Changing a nanobody's side chains against a UPF0102 protein

The target was ENN72_02145, a UPF0102 protein from a Bacillota bacterium, or possibly one domain of it. The site spanned a helix, a neighbouring strand and nearby loops, including the end of the chain. The binder was a 122-residue nanobody, numbered sequentially rather than by an antibody scheme. Nothing was measured in a lab, so every structure and outcome here is a computed prediction.

Target sequence: MSSNREIGAHAENKAAEYLKQKGYHILEQNFRTPLGEIDIIAKNKRDIVFCEVKYRKGVKAPSLEMINKDKQKKIIKAAYAYIKKNEHKWKKPYDFRFDALGLSDREVIHIEGAFYEC

Starting nanobody: QVQLQESGGGLVQAGGSLRLSCAASGTTSDPFIMGWYRQAPGKERELVASIVSERARKYADSVKGRFTISRDNAKNTVYLQMNSLKPEDTAVYYCAVGGRDLARLRSIYPYWGQGTQVTVSS

Predicted starting complex, target first:
């Protein structure tokens, strides 16, 4: 019987593989700050993407409309911390965005730009 | 405290260009983020572009390739270069500025300008 931690790690690894197959390079998983955390950070040629991952057992992926505003703020603050920590390594500018990935045993739903700073 | 001074709006024909600027003064220096939002009549305010640094920017899909955001930290000023303007870009454009201390903020953008009108005629 898998623990909730093992199930969460499995879901994040599946999300990372999905992103790799879409042409993203994974920069970091489980990025944590005192202000918040980000499940997956990835990039392609133009974008750095800060991904929230949700998993539900079964056939259908979970609804992604449930990222509440307090969690959005924490993700955004953690993303800004990541940018300030790492931007000196980047040789060119990137656009950035916040995505949501919903996974089940059978499906992946990917919402690009699921939220932004308001 | 923090005061935002927007300029550069006006009336322009479709296909034309405008450059907006917004200077921040007061107690905020080197904010984590600066941005431009717009609001057309009867619509909600929407993101146009935001900038954390010269290496990390965000654009609305509707303006990618046409608009460029930049910032001059020495002047605490954010710019929006708007090229290939369309009638759909007609809106009041607002400058927004974040704080320096993300841990103490209740919102990402505590400071907003009064807005500048951009009107694009066909």
């Amino acid at each position: 019987m898998s623990s909730n931690r093992e199930i969460g790690a499995h879901a994040e690894n599946k999300a990372a593989e999905y992103l790799k197959q879409k042409g993203y390079h994974i920069l970091e998983q489980n990025f944590r700050t005192p202000l918040g955390e980000i499940d997956i950070i990835a990039k392609n040629k133009r974008d750095i993407v800060f991904c929230e991952v949700k998993y539900r057992k079964g056939v259908k992926a979970p609804s992604l409309e449930m990222i509440n505003k307090d969690k959005q703020k924490k993700i955004i603050k953690a993303a800004y911390a990541y940018i300030k920590k790492n931007e000196h390594k980047w040789k060119k500018p990137y656009d950035f965005r916040f995505d949501a990935l919903g996974l089940s045993d059978r499906e992946v739903i990917h919402i690009e730009g699921a939220f932004y700073e308001c | 405290q923090v005061q935002l001074q927007e300029s550069g709006g006006g009336l322009v024909q479709a296909g034309g260009s405008l450059r907006l600027s917004c200077a921040a003064s007061g107690t905020t220096s080197d904010p984590f983020i600066m941005g431009w939002y717009r609001q057309a009549p009867g619509k909600e305010r929407e993101l146009v572009a935001s900038i954390v640094s010269e290496r990390a920017r965000k654009y609305a899909d509707s303006v990618k390739g046409r608009f460029t955001i930049s910032r001059d930290n020495a002047k605490n000023t954010v710019y929006l270069q708007m090229n290939s303007l369309k009638p759909e870009d007609t809106a009041v454009y607002y400058c927004a500025v974040g704080g320096r201390d993300l841990a103490r903020l209740r919102s990402i953008y505590p400071y907003w300008g009064q807005g500048t009108q951009v009107t694009v005629s066909s």

At the start, the binder's CDR2 loop paired backbone to backbone with the target strand at Tyr94 and Phe96. CDR1 touched Tyr80 and Lys84 on the target helix, while CDR3 reached the target's Lys77, Tyr80 and Glu117. Below, changed residues always belong to the binder, and the residues they contact belong to the target.

1. Changing glutamate 54 to aspartate in CDR2 and leucine 102 to methionine in CDR3 yielded a looser predicted binder than the start. Position 54, which had only grazed Pro93, now made a backbone hydrogen bond to Glu87, and methionine kept leucine's contacts with Lys77 and Tyr80. Elsewhere, the binder's Arg55 lost its bond to the His88 backbone and its Ile108 left Glu117. With gains and losses mixed, the contacts gave no clear cause.

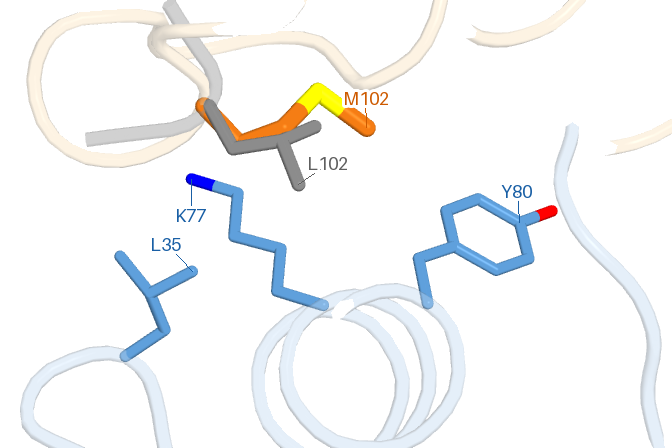
Leucine 102 to methionine beside target Leu35, Lys77 and Tyr80, with the old side chain gray, the new one orange and target residues blue, as in all close-ups. Throughout, dashed lines are the polar contacts of just the one model drawn; some don't hold up in repeat predictions, and the text doesn't count them.

2. Where serine 53 to proline and lysine 58 to histidine were made in CDR2, predicted affinity fell sharply. Serine had hydrogen-bonded to Glu87, and lysine had lain against Phe96 and Tyr116. The mutant could not be placed reliably on the target. Proline restricts the backbone and may have distorted the loop, but neither change was tested alone.

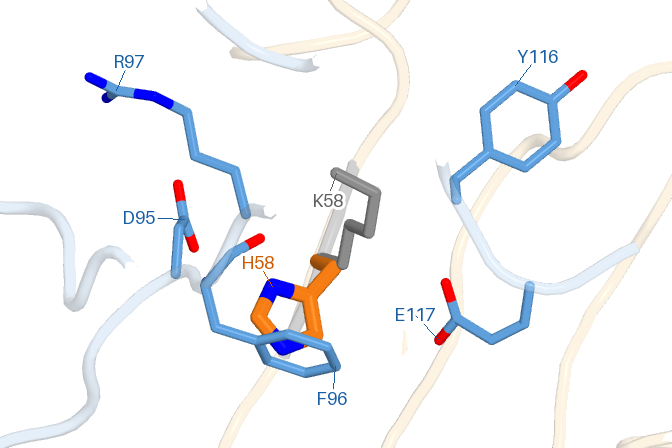
Lysine 58 to histidine, overlaid on the earlier design's pose, near target Phe96, Tyr116 and Glu117.

3. For predicted binding, the CDR2 combination of serine 53 to arginine, arginine 55 to glycine and arginine 57 to threonine was very harmful. The original residues had bonded to Glu87, His88 and the strand at Tyr94 and Phe96, and no dependable complex emerged without them. Strand pairing uses backbone atoms, but a flexible glycine may have made that geometry harder to hold.

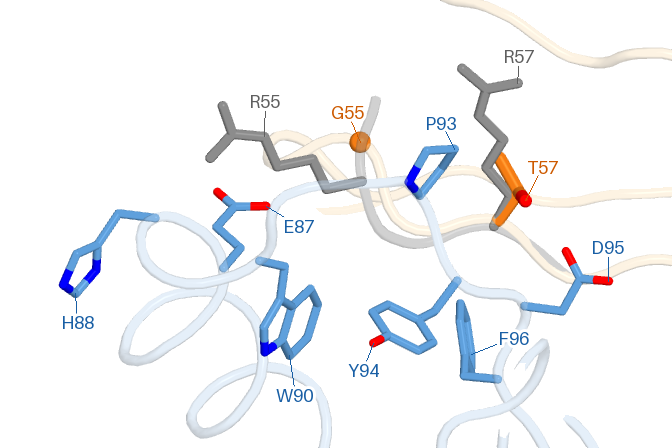
Arginine 55 to glycine and arginine 57 to threonine, overlaid on the earlier pose, near target Glu87, Tyr94 and Phe96.

4. The short version for alanine 56 to tyrosine in CDR2 with alanine 103 to tyrosine in CDR3 was much worse predicted binding. The first alanine had nestled against Ile83 and Phe96, while the second only brushed Leu35. The mutant's placement was uncertain. Either large ring could have crowded the interface.

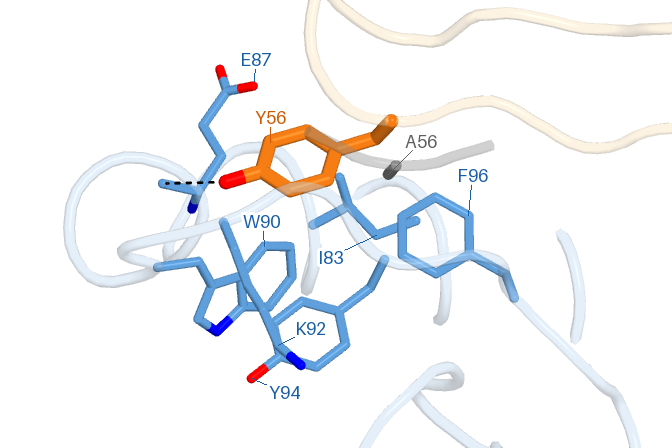
Alanine 56 to tyrosine among target Ile83, Trp90, Tyr94 and Phe96.

5. After serine 53 to glycine, glutamate 54 to serine and arginine 55 to leucine in CDR2, predicted binding was better than that of the starting design. Glycine gave up the hydrogen bond to Glu87, but positions 54 and 55 both made backbone bonds to that residue. Leucine kept the pairing with Tyr94 and settled against Trp90 and Pro93, nonpolar rings well suited to its side chain. The binder's Ala56 also reached Trp90. This packing plausibly helped, though the changes shared the credit. All three were carried forward.

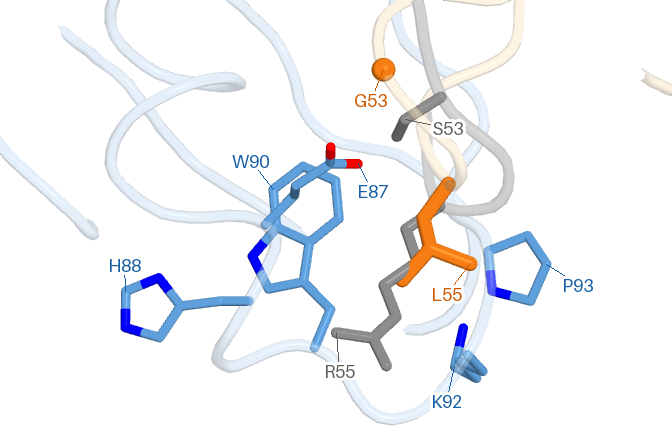
Arginine 55 to leucine and serine 53 to glycine near target Glu87, Trp90 and Pro93.

6. Swapping phenylalanine 32 to arginine in CDR1 and alanine 103 to threonine in CDR3 left a much weaker predicted binder than mutant 5. Phenylalanine had rested on Tyr80 and Lys84. Arginine lost Tyr80 and brought its positive charge close to that of Lys84, a likely source of repulsion. Threonine gained packing on Leu35, but the binder's neighbouring Leu102 lost both Leu35 and Ala81.

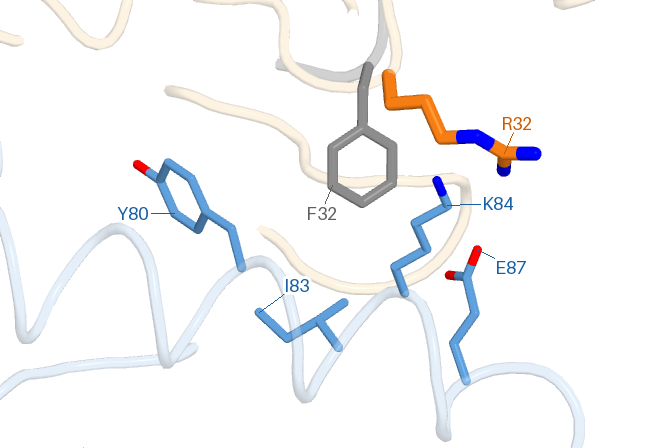
Phenylalanine 32 to arginine beside target Tyr80 and Lys84.

7. Alanine 56 to tyrosine, applied alone to CDR2, yielded a far looser predicted binder than the best design so far. Alanine's methyl group had fitted among Ile83, Trp90 and Phe96, and with tyrosine there was no trustworthy bound structure. The hollow was probably too small for a ring, which could also account for mutant 4.

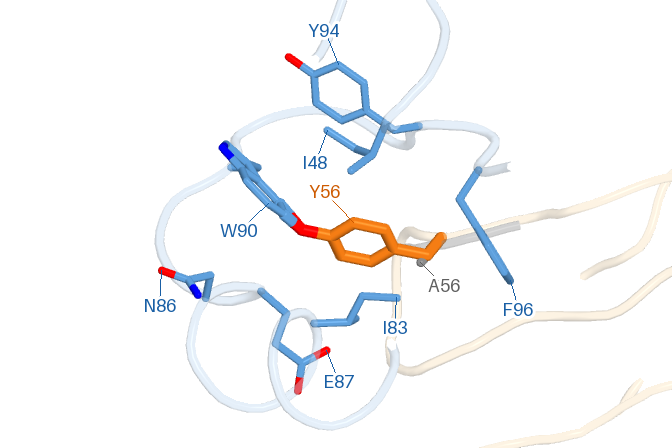
Alanine 56 to tyrosine surrounded by target Ile83, Trp90 and Phe96.

8. Where valine 52 to alanine and arginine 57 to glutamine in CDR2 joined isoleucine 108 to threonine in CDR3, predicted affinity slipped. Alanine kept Tyr80 but no longer reached Ile83 or Phe96. Glutamine preserved the strand pairing while trading a salt bridge with Asp95 for a neutral hydrogen bond. Threonine retained Tyr80 but lost Ile76, Lys77 and Glu117. Any of these shorter side chains could have contributed.

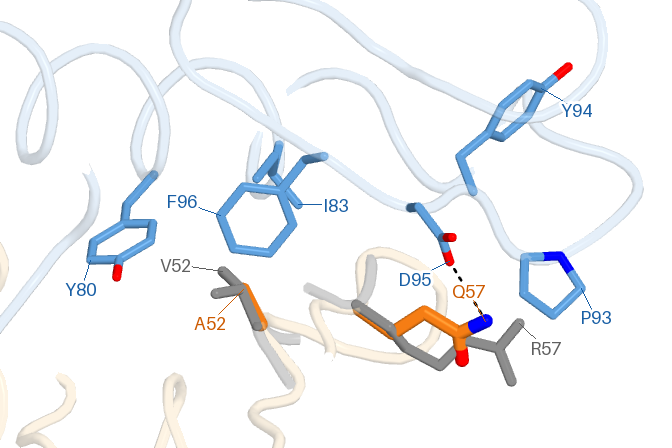
Arginine 57 to glutamine and valine 52 to alanine near target Tyr80, Ile83, Asp95 and Phe96.

9. Leucine 102 to methionine with tyrosine 109 to histidine, both in CDR3, was harmful to predicted binding. Branched leucine had touched Leu35, Tyr80 and Ala81, whereas the more flexible methionine held only Tyr80. Histidine did not maintain tyrosine's contact with Glu117. Methionine 102 had now appeared in two mutants predicted to bind worse, although never alone.

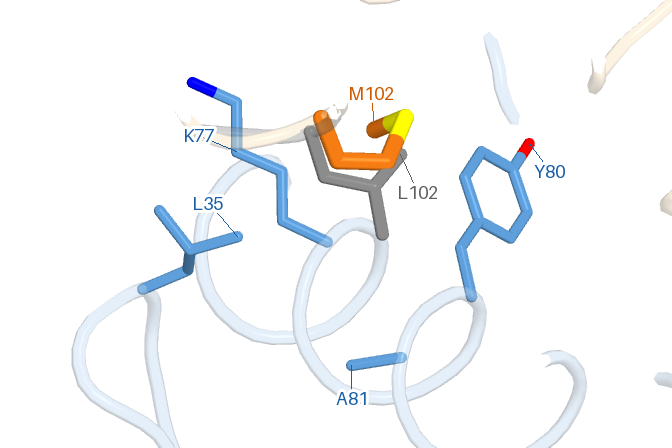
Leucine 102 to methionine near target Leu35, Tyr80 and Ala81.

10. For lysine 58 to phenylalanine in CDR2 with leucine 105 to tyrosine in CDR3, the forecast was better binding. Phenylalanine lay against Phe96 and Tyr116 as lysine had, and an uncharged ring may have suited those aromatic neighbours better. Tyrosine kept leucine's backbone bond to Lys77. A hydrogen bond to Glu117 appeared from the binder's Tyr109, while one from its framework Tyr37 disappeared. Neither change could be credited separately, and both were kept in the new best design so far.

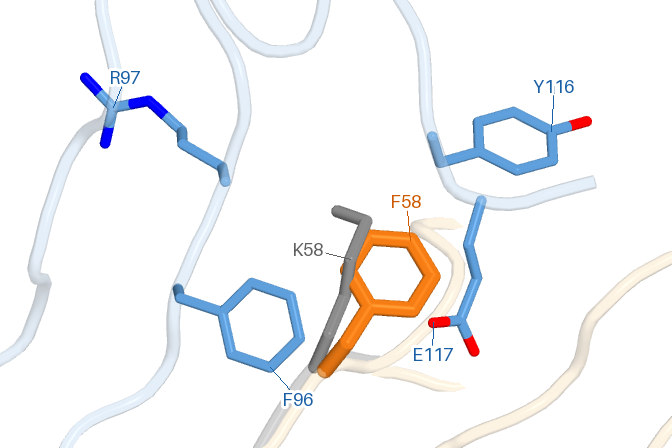
Lysine 58 to phenylalanine beside target Phe96 and Tyr116.

11. After tyrosine 59 to threonine in CDR2 and arginine 100 to phenylalanine in CDR3, predicted binding was far worse than that of mutant 10. Tyrosine had leaned on Asp95, and arginine had made a backbone hydrogen bond to Lys84. The mutant had no reliable position on the target, so contacts could not explain the drop.

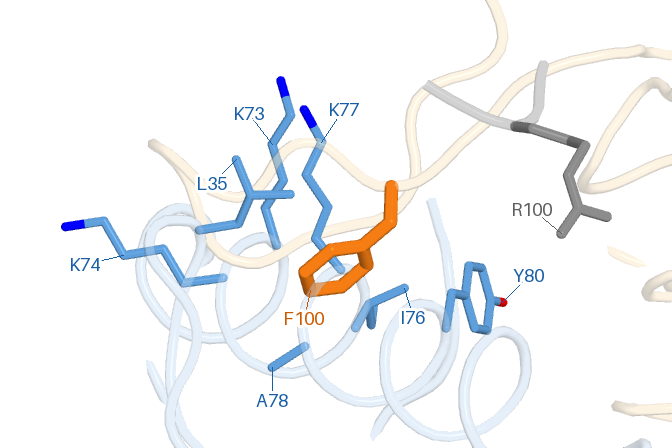
Arginine 100 to phenylalanine, overlaid on the earlier pose, near target Leu35, Lys77 and Tyr80.

12. Swapping glycine 53 to tyrosine, serine 54 to arginine and tyrosine 59 to arginine in CDR2 left a weaker predicted binder. The new tyrosine lay on Lys84 and Glu87, position 54 kept its backbone bond to Glu87, and arginine 59 formed a salt bridge with Asp95. However, the binder's Phe32 and Arg100 both lost Lys84, and its Leu102 lost Ala81. The added bulk may have displaced established contacts along the helix.

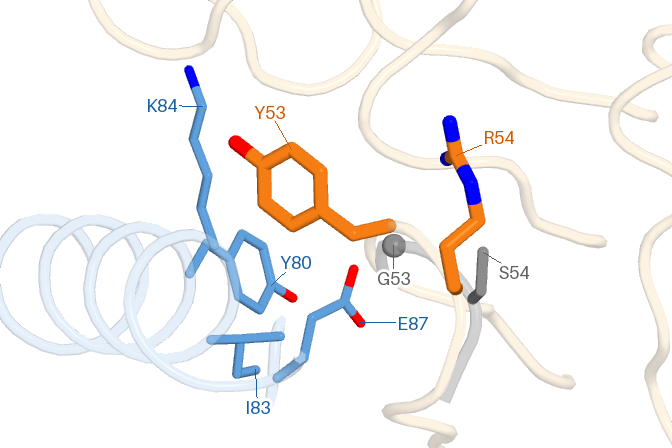
Glycine 53 to tyrosine and serine 54 to arginine near target Lys84 and Glu87.

13. Valine 52 to threonine in CDR2, with arginine 100 to glutamine and tyrosine 109 to aspartate in CDR3, yielded a far looser predicted binder. Threonine, similar to valine in shape but more polar, kept Tyr80 and Ile83 and lost Phe96. Glutamine touched Tyr80 in place of the backbone bond to Lys84. Aspartate made no lasting contact where tyrosine had held Glu117, perhaps because the two acids repelled each other.

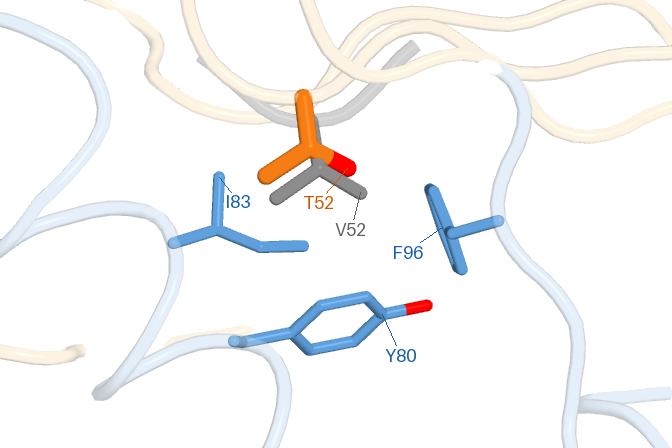
Valine 52 to threonine near target Tyr80, Ile83 and Phe96.

14. Where phenylalanine 32 to leucine was made in CDR1, predicted affinity was essentially preserved. Leucine stayed against Lys84 but let go of Tyr80, so that ring contact appeared dispensable. Arginine had lost it too in mutant 6, which made its charge, or the accompanying change, the likelier problem there. Phenylalanine was retained.

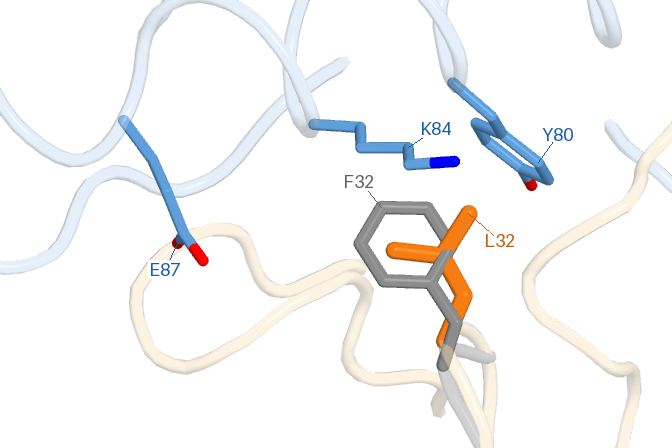
Phenylalanine 32 to leucine near target Tyr80 and Lys84.

15. For predicted binding, tyrosine 109 to phenylalanine in CDR3 was inconsequential. Removing the hydroxyl removed the hydrogen bond to Glu117, but the ring still rested on that residue, now joined by the binder's Ile108. The ring's packing seemed sufficient here. Mutant 10 remained the best design so far.

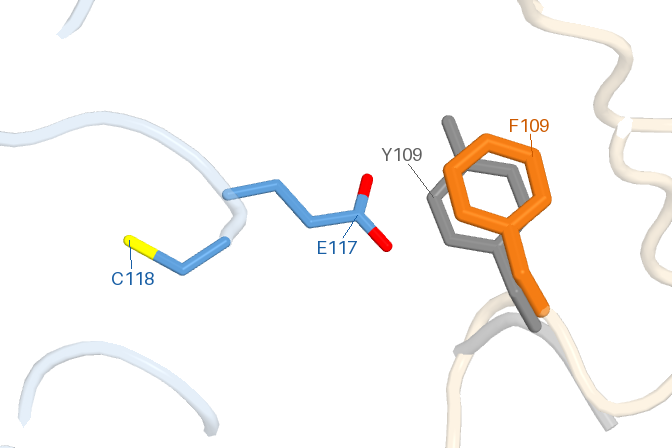
Tyrosine 109 to phenylalanine beside target Glu117 and Cys118.

16. For leucine 55 to alanine in CDR2, with leucine 102 to isoleucine and tyrosine 109 to phenylalanine in CDR3, the forecast was much worse binding. Alanine still paired with Tyr94 but lost Trp90, Pro93 and the backbone bond to Glu87. Isoleucine, which branches nearer the backbone than leucine, lost Ala81 and the backbone bond to Lys77. Phenylalanine again rested on Glu117. Since that change had been neutral alone, suspicion fell on the two leucine replacements.

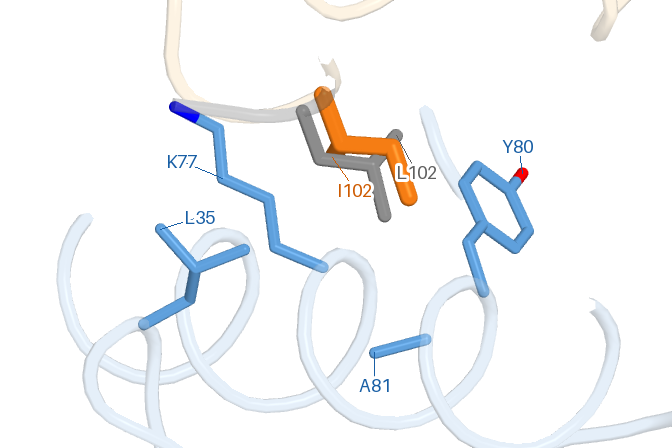
Leucine 102 to isoleucine near target Leu35, Lys77, Tyr80 and Ala81.

17. After phenylalanine 32 to tryptophan in CDR1, tyrosine 59 to glutamine in CDR2 and tyrosine 105 to leucine in CDR3, predicted binding was far below that of the best design so far. The old residues had contacted Tyr80 and Lys84, Asp95, and Lys77, respectively. No credible complex remained to show the cause. Leucine 105 had been tolerated in earlier designs, which pointed tentatively to the bulky tryptophan or the lost ring at position 59.

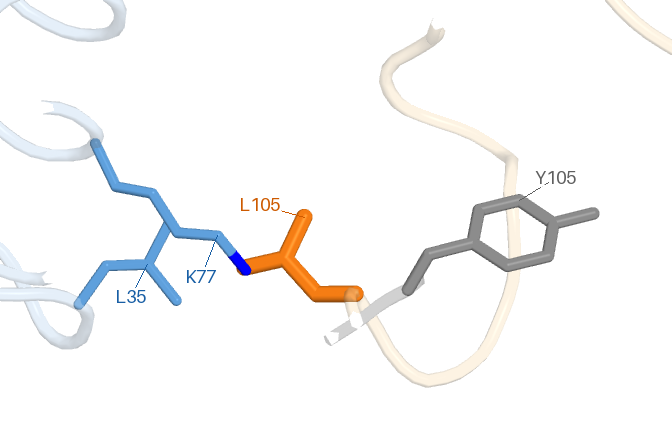
Tyrosine 105 to leucine, overlaid on the earlier pose, near target Leu35 and Lys77.

18. Swapping isoleucine 108 to asparagine in CDR3 left a stronger predicted binder. Isoleucine had packed against Ile76, Lys77, Tyr80 and Glu117. Asparagine gave up Ile76, kept the others and hydrogen-bonded to both Lys77 and Glu117, while the binder's Tyr109 lost its own bond to Glu117. An amide can both accept and donate hydrogen bonds, which probably suited a position between opposite charges. The shorter threonine in mutant 8 had reached neither. This change was kept.

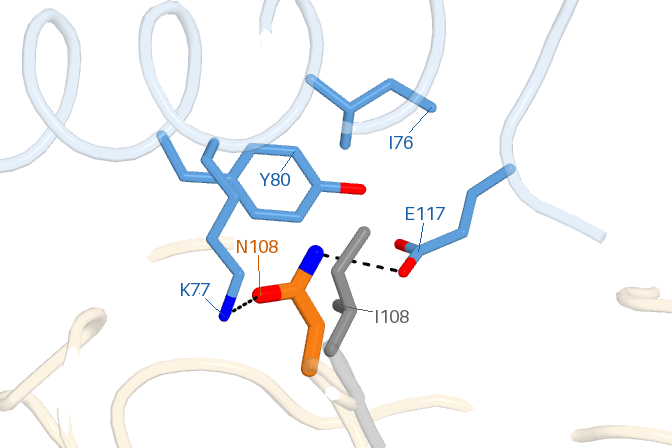
Isoleucine 108 to asparagine among target Ile76, Lys77, Tyr80 and Glu117.

Mutant 18 was the best design overall and was predicted to bind far better than the start, with a confidently modelled interface. It carried Gly53, Ser54, Leu55, Phe58, Tyr105 and Asn108.

Final nanobody: QVQLQESGGGLVQAGGSLRLSCAASGTTSDPFIMGWYRQAPGKERELVASIVGSLARFYADSVKGRFTISRDNAKNTVYLQMNSLKPEDTAVYYCAVGGRDLARYRSNYPYWGQGTQVTVSS

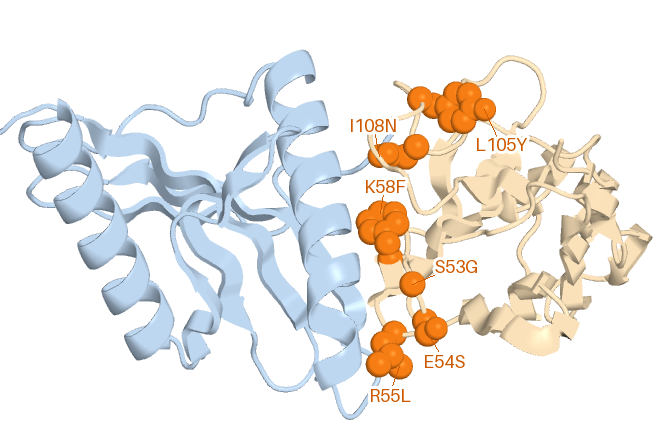
The whole final complex, with the target pale blue, the binder pale orange and side chains that differ from the start as orange spheres.

Against this target, the predictions favored a CDR2 that paired with the strand at Tyr94 and Phe96 and covered the nonpolar surface beside it with side chains of the right size. In the binder, that meant valine at 52, leucine at 55, a small alanine at 56 and phenylalanine at 58, with compact residues at 53 and 54 and arginine at 57 facing the target's Asp95. Along the helix, they favored phenylalanine or leucine at binder position 32 and leucine at 102. They also favored asparagine at 108, bridging the target's Lys77 and Glu117, with tyrosine or phenylalanine at 109.

The clearest thing to avoid was a large ring at binder position 56. Less certainly, because the changes came in groups, the predictions disfavored a positive charge at 32, an acid at 109, proline or bulk at 53, smaller or more polar residues at 52, shrinking 55, and replacing Tyr59, Arg100 or Leu102.